Interviewer: The target is structural protein P5, with this sequence: MSNVPRGIRNNNPGNIDYNPRNPWRGELAFDPSIEPRHSRFEQPEYGIRALFKLLRTYSTYAGKQGVGCGKIDTVEEIIERWAPAKDRNNTEGYINRVCKETGFGRRDCLDVYDKETAFKIAKAIVHVENGQQPYSDELFEKAWAML

The starting minibinder is: MSEEEKKRLEKLEKDFDKIMKKFEKELKKAGGKKDEKIIEKYKKKVLKLRKKYGYPIKVFVYVYNTKKGILFWVQLRVWKEDNTIIDFDYKFIL

Modelled complex:
């Protein structure tokens, strides 16, 4: 069995891809000998903050016609962008798991500025990406306060 | 996670490690460099674990030049029965 899950050891529990054109608050310098693809953060609250920020950014993009509230603002749309099937991810399993954990329908319009909604989605994404959700509510609150 | 799934994932990891040890050995015999044919051969062997164990899987191969040699890093991503992810890693320098 693997030691520490990749997202947890990177303090990037959403496994957000490194992008030098989009640096995140608290992001460490890219070092492919440590992590060859995903961002690394100096503390976990920065990685959780980045997760919340990305959800909010998605909510500004046009989504599927007639789905949710017209942005990328449903579990289906968020996860399709987070883990696209075209990249050989198990996107349907991911969507199903997030729906199960959050209680949301896959095409329910979500308000990611609502703290309860954002926490549910973020915790589910962390759980899928790492096989566990080890972070306290206090840590999610700390990350939320940085938004 | 059931005890049956835990054992199945452990066997999958052992098979992955065995495949990767052969990958490392074959690269060394071929001159210790990035060899796309060898990389593809072993990527395919790892992907066969999908059918053997009944899991969706994804394989990443990263290759970087470092001061100590060429770093090869292979990551196997497995979606468990509960649709959460477990990753397995194998890395070496040639």
């Amino acid at each position: 069995m693997s030691n520490v899950p990749r997202g947890i050891r990177n303090n990037n529990p959403g496994n957000i891809d490194y992008n030098p054109r989009n640096p995140w608050r608290g992001e460490l310098a890219f070092d492919p000998s440590i992590e060859p693809r995903h961002s690394r953060f100096e503390q976990p609250e920065y990685g959780i903050r980045a997760l919340f920020k990305l959800l909010r950014t998605y909510s500004t993009y046009a989504g599927k016609q007639g789905v949710g509230c017209g942005k990328i603002d449903t579990v289906e749309e968020i996860i399709e962008r987070w883990a696209p099937a075209k990249d050989r991810n198990n996107t349907e399993g991911y969507i199903n798991r997030v729906c199960k954990e959050t209680g949301f329908g896959r095409r329910d319009c979500l308000d990611v500025y609502d703290k309860e909604t954002a926490f549910k989605i973020a915790k589910a994404i962390v759980h899928v990406e790492n096989g566990q959700q080890p972070y306290s509510d206090e840590l999610f609150e700390k990350a939320w306060a940085m938004l | 996670m059931s005890e049956e799934e835990k054992k199945r994932l452990e066997k999958l990891e052992k098979d992955f490690d065995k495949i990767m040890k052969k990958f490392e050995k074959e690269l060394k015999k071929a001159g210790g460099k990035k060899d796309e044919k060898i990389i593809e051969k072993y990527k395919k062997k790892v992907l066969k674990l999908r059918k053997k164990y009944g899991y969706p899987i994804k394989v990443f191969v990263y290759v970087y030049n470092t001061k100590k040699g060429i770093l090869f890093w292979v990551q196997l991503r497995v979606w468990k029965e509960d649709n959460t992810i477990i990753d397995f890693d194998y890395k070496f320098i040639l």

Designer: All structures and binding outcomes here are predictions from modelled complexes, not measurements.

Interviewer: What does I85K, in the binder's third strand, do to complex formation?

Designer: It is predicted to disfavour it. Lysine keeps the backbone hydrogen bond to target V128 but loses isoleucine's packing there. It forms a salt bridge with target E129, while binder R77 loses its own. An extra positive charge may be unwelcome here.

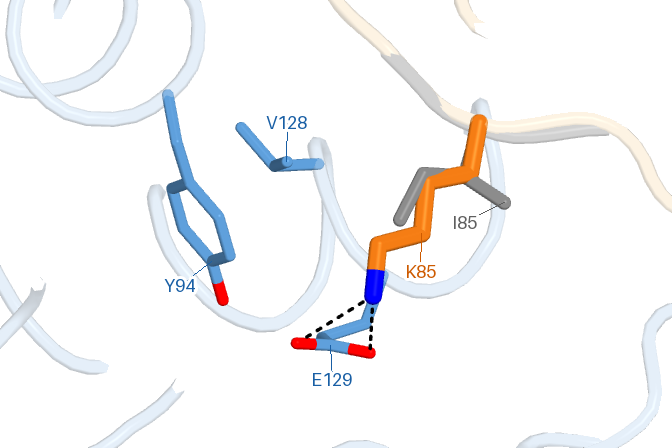
I85K beside target Y94, V128 and E129, with the old side chain gray, the new one orange and target residues blue. Here and below, any dashes link polar atoms that lie close in one sampled model; the text goes by what most predictions agree on, which may be fewer bonds.

Interviewer: Would F88S, further along that strand, be worth keeping?

Designer: Not especially; predicted binding barely changes, so the baseline stays. Serine rests against target M1 as phenylalanine does, suggesting the ring is dispensable.

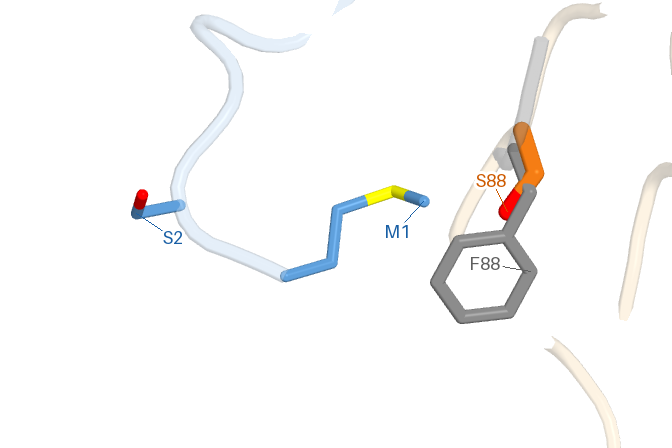
F88S with target M1 and S2.

Interviewer: How would D87L, next door on the binder, change the interaction?

Designer: It would likely weaken it greatly. The binder can no longer be placed reliably. The aspartate only grazes target R6, so its contacts don't explain so large a loss.

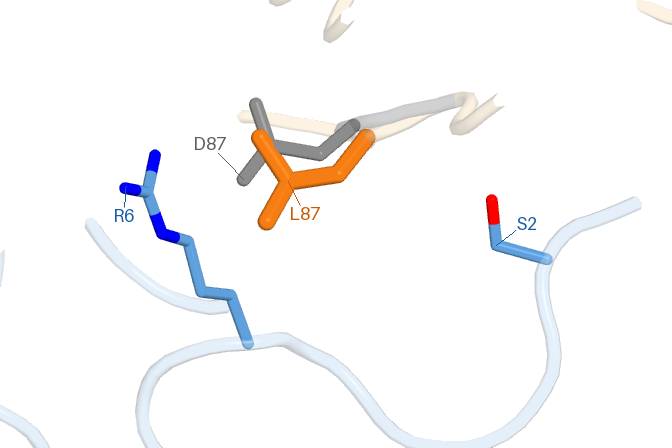
D87L laid onto the earlier pose, near target S2 and R6.

Interviewer: Were the third strand to carry N83W and F88I, how would the binder fare?

Designer: Likely far worse than the baseline, with no dependable pose. Binder N83 hydrogen bonds to the backbone of target G93, and binder F88 touches target M1. Tryptophan may be too bulky, but neither edit is tested alone.

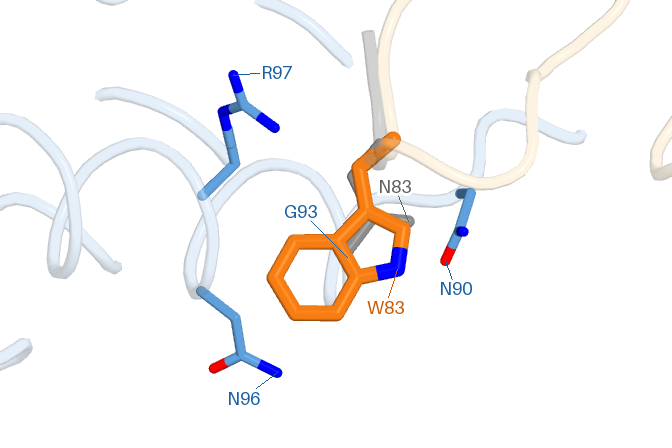
N83W among target N90, G93, N96 and R97.

Interviewer: Is R77K in the second strand, together with I85P, deleterious?

Designer: No, it is predicted to be neutral, and the baseline stands. Lysine remains near the like-charged target R6 and lacks arginine's salt bridge to target E129. Proline, having no amide hydrogen, loses the backbone bond to target V128. New contacts from binder K58 to target A85 and K86 may compensate.

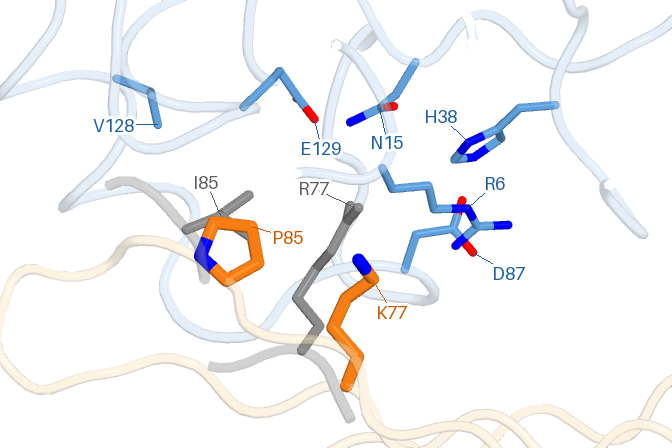
R77K and I85P with target R6, V128 and E129.

Interviewer: Predict the outcome of Y64H, in the first strand.

Designer: Complex formation is predicted to be favoured, and this becomes the baseline. Histidine still lies against target P32 but gives up tyrosine's packing and hydrogen bond with target P36. Binder W73 also loses touch with target E35. These losses don't account for the gain.

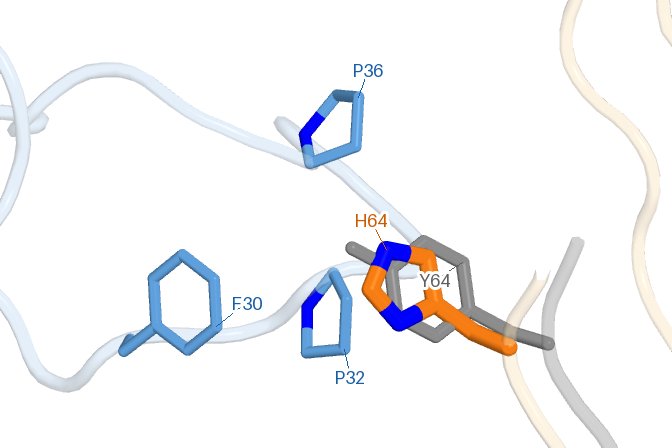
Y64H beside target F30, P32 and P36.

Interviewer: If W79M in the second strand and I85K were adopted, would they be worth keeping?

Designer: No, predicted binding declines sharply, and the pose is uncertain. In the baseline, binder W79 lies against target N89 and N90. Methionine lacks that broad ring, but I85K is already unfavourable alone, so the share due to W79M is unclear.

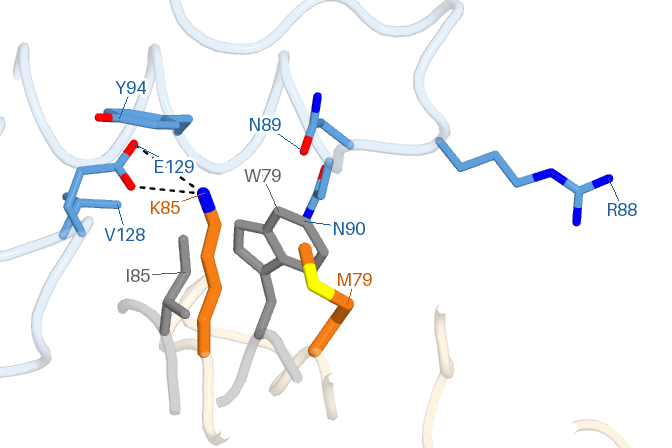
W79M and I85K with target N89, N90, V128 and E129.

Interviewer: How would D82Q, in a binder loop, change the interaction?

Designer: It is expected to weaken it greatly. The backbone hydrogen bond to R97, on a target helix, survives, but neutral glutamine cannot make aspartate's salt bridge to that arginine. The negative charge appears to be what matters.

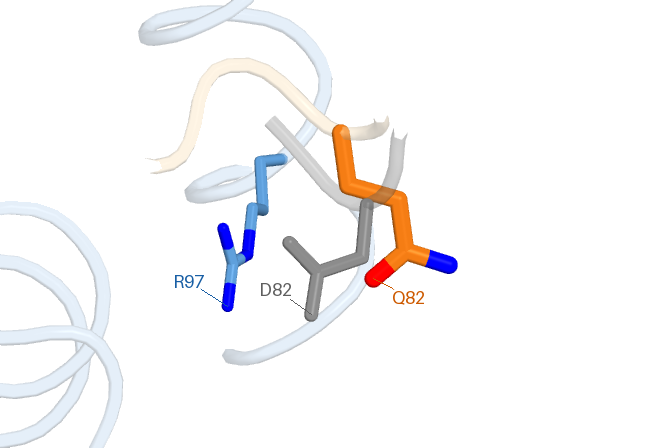
D82Q beside target R97.

Interviewer: With R77L and I85G, how would the binder compare with the baseline?

Designer: Likely far worse, without a trustworthy pose. Leucine removes the charge that pairs with target E129, and glycine removes the side chain touching target V128 and E129. Glycine may also loosen the strand, though the two edits can't be separated.

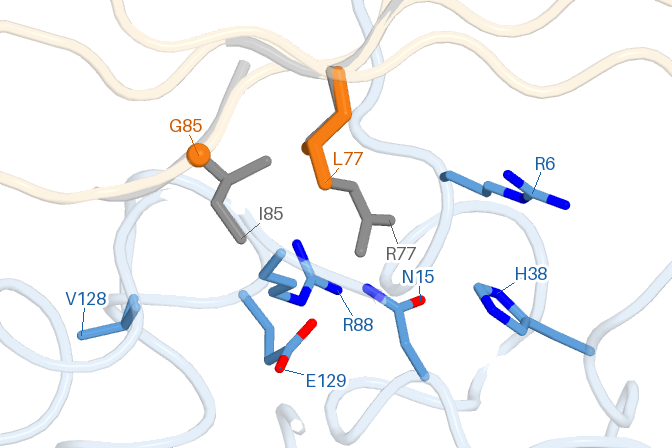
R77L and I85G near target R6, V128 and E129.

Interviewer: Are the binder edits D87P and F88W deleterious?

Designer: Yes, severely so in the prediction, which settles on no clear pose. The original residues only brush target R6 and M1, respectively. Proline could disrupt the strand, or losing the aspartate could be enough, as D87L suggests.

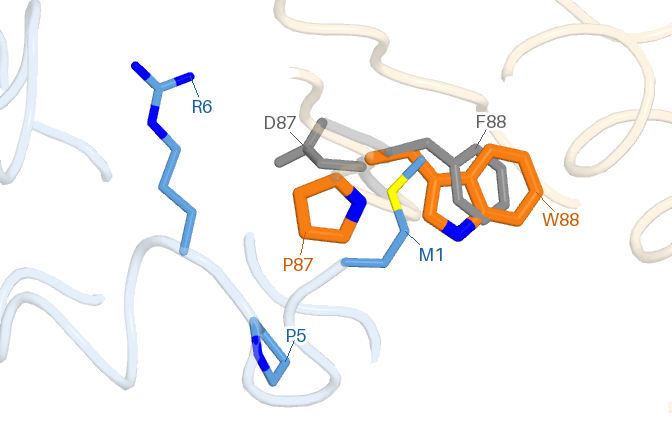
D87P and F88W laid onto the earlier pose, near target M1, P5 and R6.

Interviewer: What do you predict for E13V, in the first helix, with T84E, in the third strand?

Designer: Complex formation is predicted to be strongly disfavoured, and the binder's placement is unresolved. Binder E13 normally touches target M1, while binder T84 nestles against target H127 and V128. A longer, charged glutamate may fit poorly there, but either edit could be responsible.

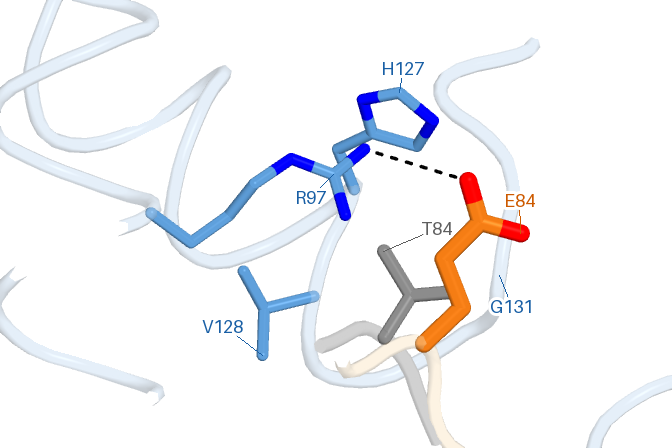
T84E among target R97, H127, V128 and G131.

Interviewer: Would E13P with D87L be worth adopting?

Designer: No, computed binding falls steeply, leaving no reliable contacts to read. Proline may distort the binder helix that meets target M1, but D87L alone already brings a large loss.

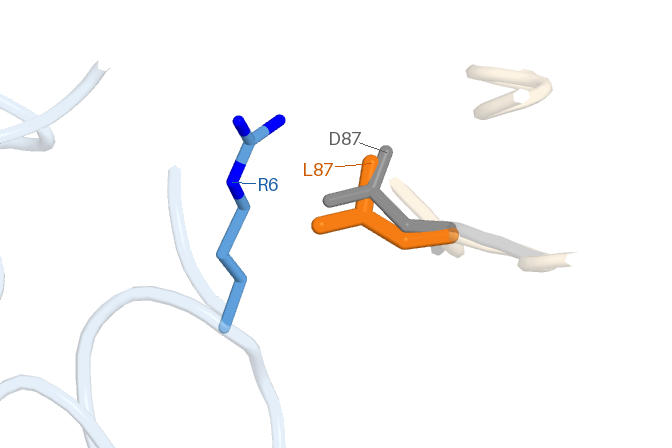
D87L laid onto the earlier pose, beside target R6.

Interviewer: How would K58S, in the first strand, and I70N, in the second, change the interaction?

Designer: They are predicted to strengthen it, and both join the baseline. Lysine's hydrogen bonds to target D87 and N89 give way to one from serine to the backbone of target R88. Binder W79 gains packing against target Y94 and V128. A small polar residue may suit this target loop better. Binder position 70 makes no lasting contact before or after, though it could contribute indirectly.

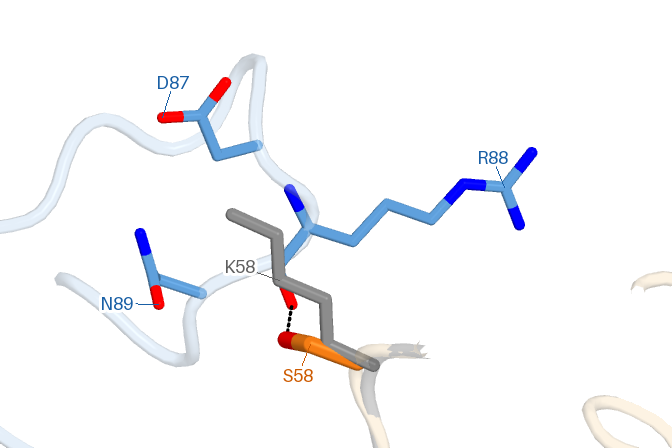
K58S with target D87, R88 and N89.

Interviewer: Were the binder to carry T66I in the first strand and Q75D in the second, how would it fare?

Designer: Likely better than the baseline, so both are carried forward. Aspartate turns glutamine's hydrogen bond with target R6 into a salt bridge, while isoleucine just reaches target P32. Binder Y62 gains a hydrogen bond to target R37, and binder H64 gains one to the backbone of target P36, plus packing against target F30. Charge pairing is a plausible cause, but the edits arrive together.

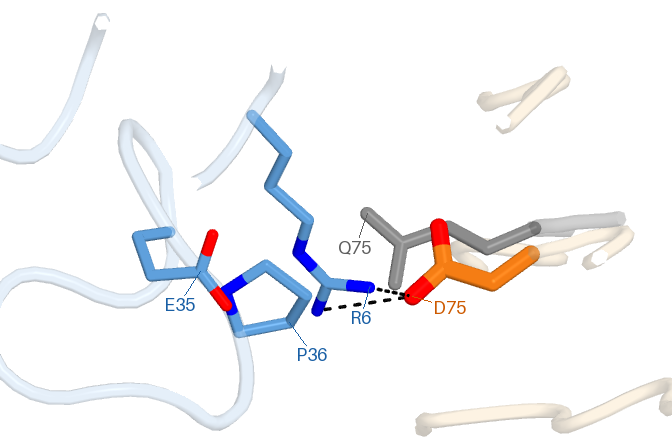
Q75D with target R6, E35 and P36.

Interviewer: Is D75L deleterious to binding?

Designer: Yes, it is predicted to be. Leucine lies against target R6 but cannot form the salt bridge. This single edit supports the idea that the arginine prefers an acidic partner to a hydrophobic one.

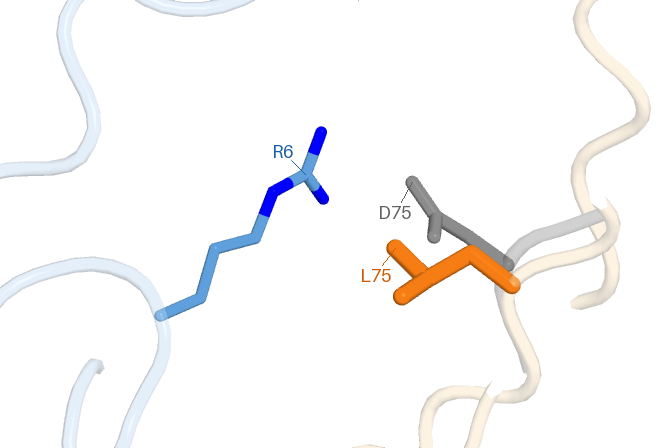
D75L beside target R6.

Interviewer: Predict the effect of Y62F, in the first strand, together with N83Y.

Designer: Complex formation is predicted to be disfavoured. Phenylalanine keeps the packing against target P36 and R37 but, lacking a hydroxyl, loses the hydrogen bond to R37. The new tyrosine touches target G93, as asparagine does. The cost could come from the lost bond, the added bulk or both.

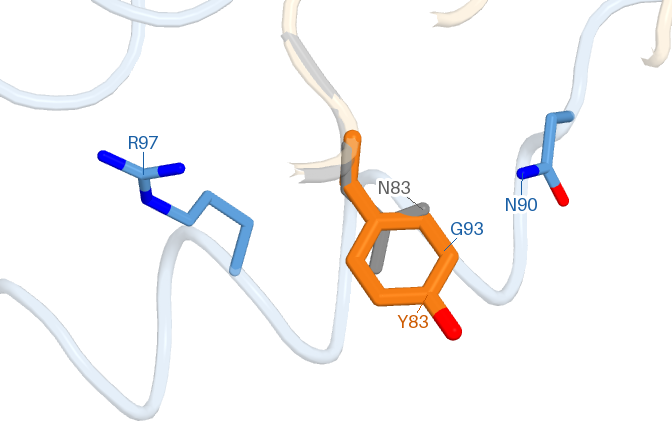
N83Y near target N90, G93 and R97.

Interviewer: Would W79T and I85N be worth keeping?

Designer: No, modelled binding declines. Threonine reaches target N90 but no longer N89. Asparagine holds the backbone bond to target V128 yet loses the packing against V128 and E129. Thinner packing at either site may be the reason.

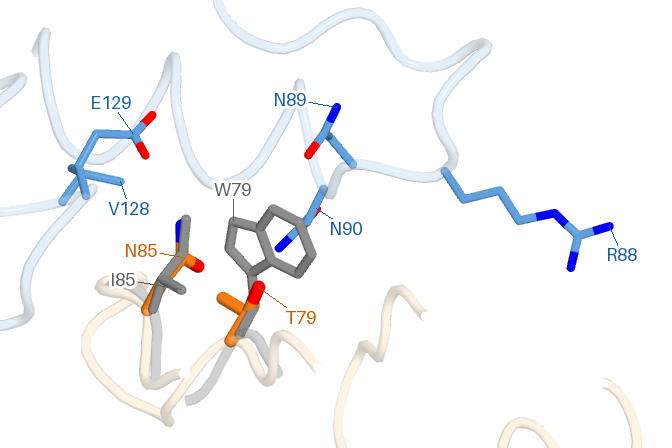
W79T and I85N with target N89, N90, V128 and E129.

Interviewer: How would F60H, in the first strand, and T84Q change the interaction?

Designer: They would likely weaken it greatly. Histidine only skims target D87, where phenylalanine sits closely. Glutamine trades threonine's packing against target H127 and V128 for a hydrogen bond to H127 and contact with target R97. Binder S58 also loses its bond to target R88. The new polar contact seems a poor substitute, though neither edit can be singled out.

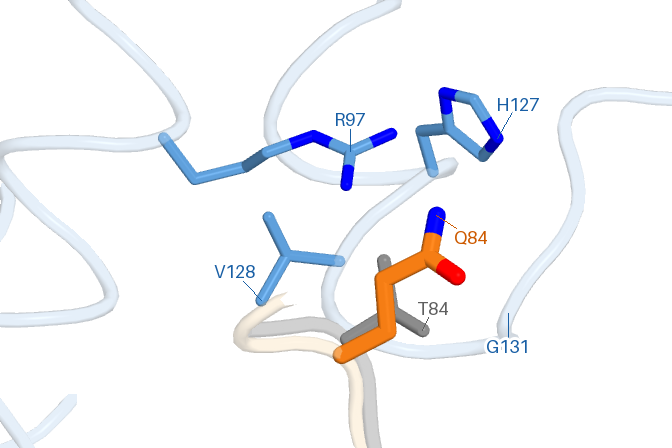
T84Q among target R97, H127, V128 and G131.

Interviewer: Which design comes out best overall?

Designer: The one carrying K58S, Y64H, T66I, I70N and Q75D. It is predicted to bind far better than the start, with a confidently modelled interface.

Its sequence is: MSEEEKKRLEKLEKDFDKIMKKFEKELKKAGGKKDEKIIEKYKKKVLKLRKKYGYPISVFVYVHNIKKGNLFWVDLRVWKEDNTIIDFDYKFIL

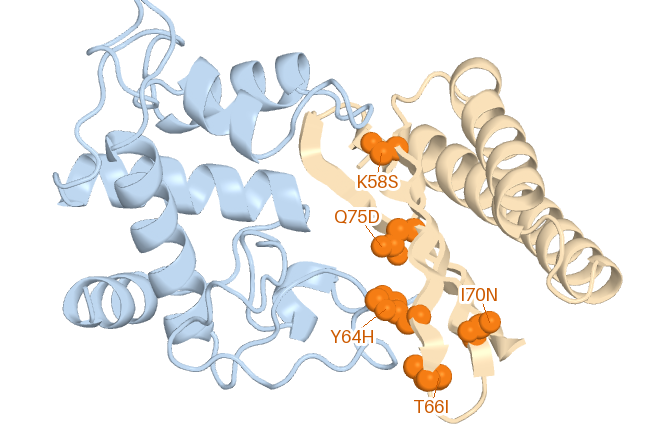
The final complex, with the target pale blue, the binder pale orange and side chains that differ from the start as orange spheres.

Interviewer: What does this target want from a binder?

Designer: The predictions favour acidic side chains facing two of its arginines: binder D82 at target R97, and binder D75 at target R6. Along the target loop from F30 to R37, they favour histidine at binder position 64, beside the rings of binder Y62 and W73. At the target loop from D87 to N90, the best design offers a small, polar S58 with aromatic F60 and W79. Around target V128, it keeps the branched binder residues T84 and I85. Several of these preferences rest on paired edits, and W73 is never varied.

Binder position 88 tolerates serine. The predictions argue against lysine at binder position 85, glutamine at 82 and leucine at 75, and against replacing binder D87, however little it seems to touch the target.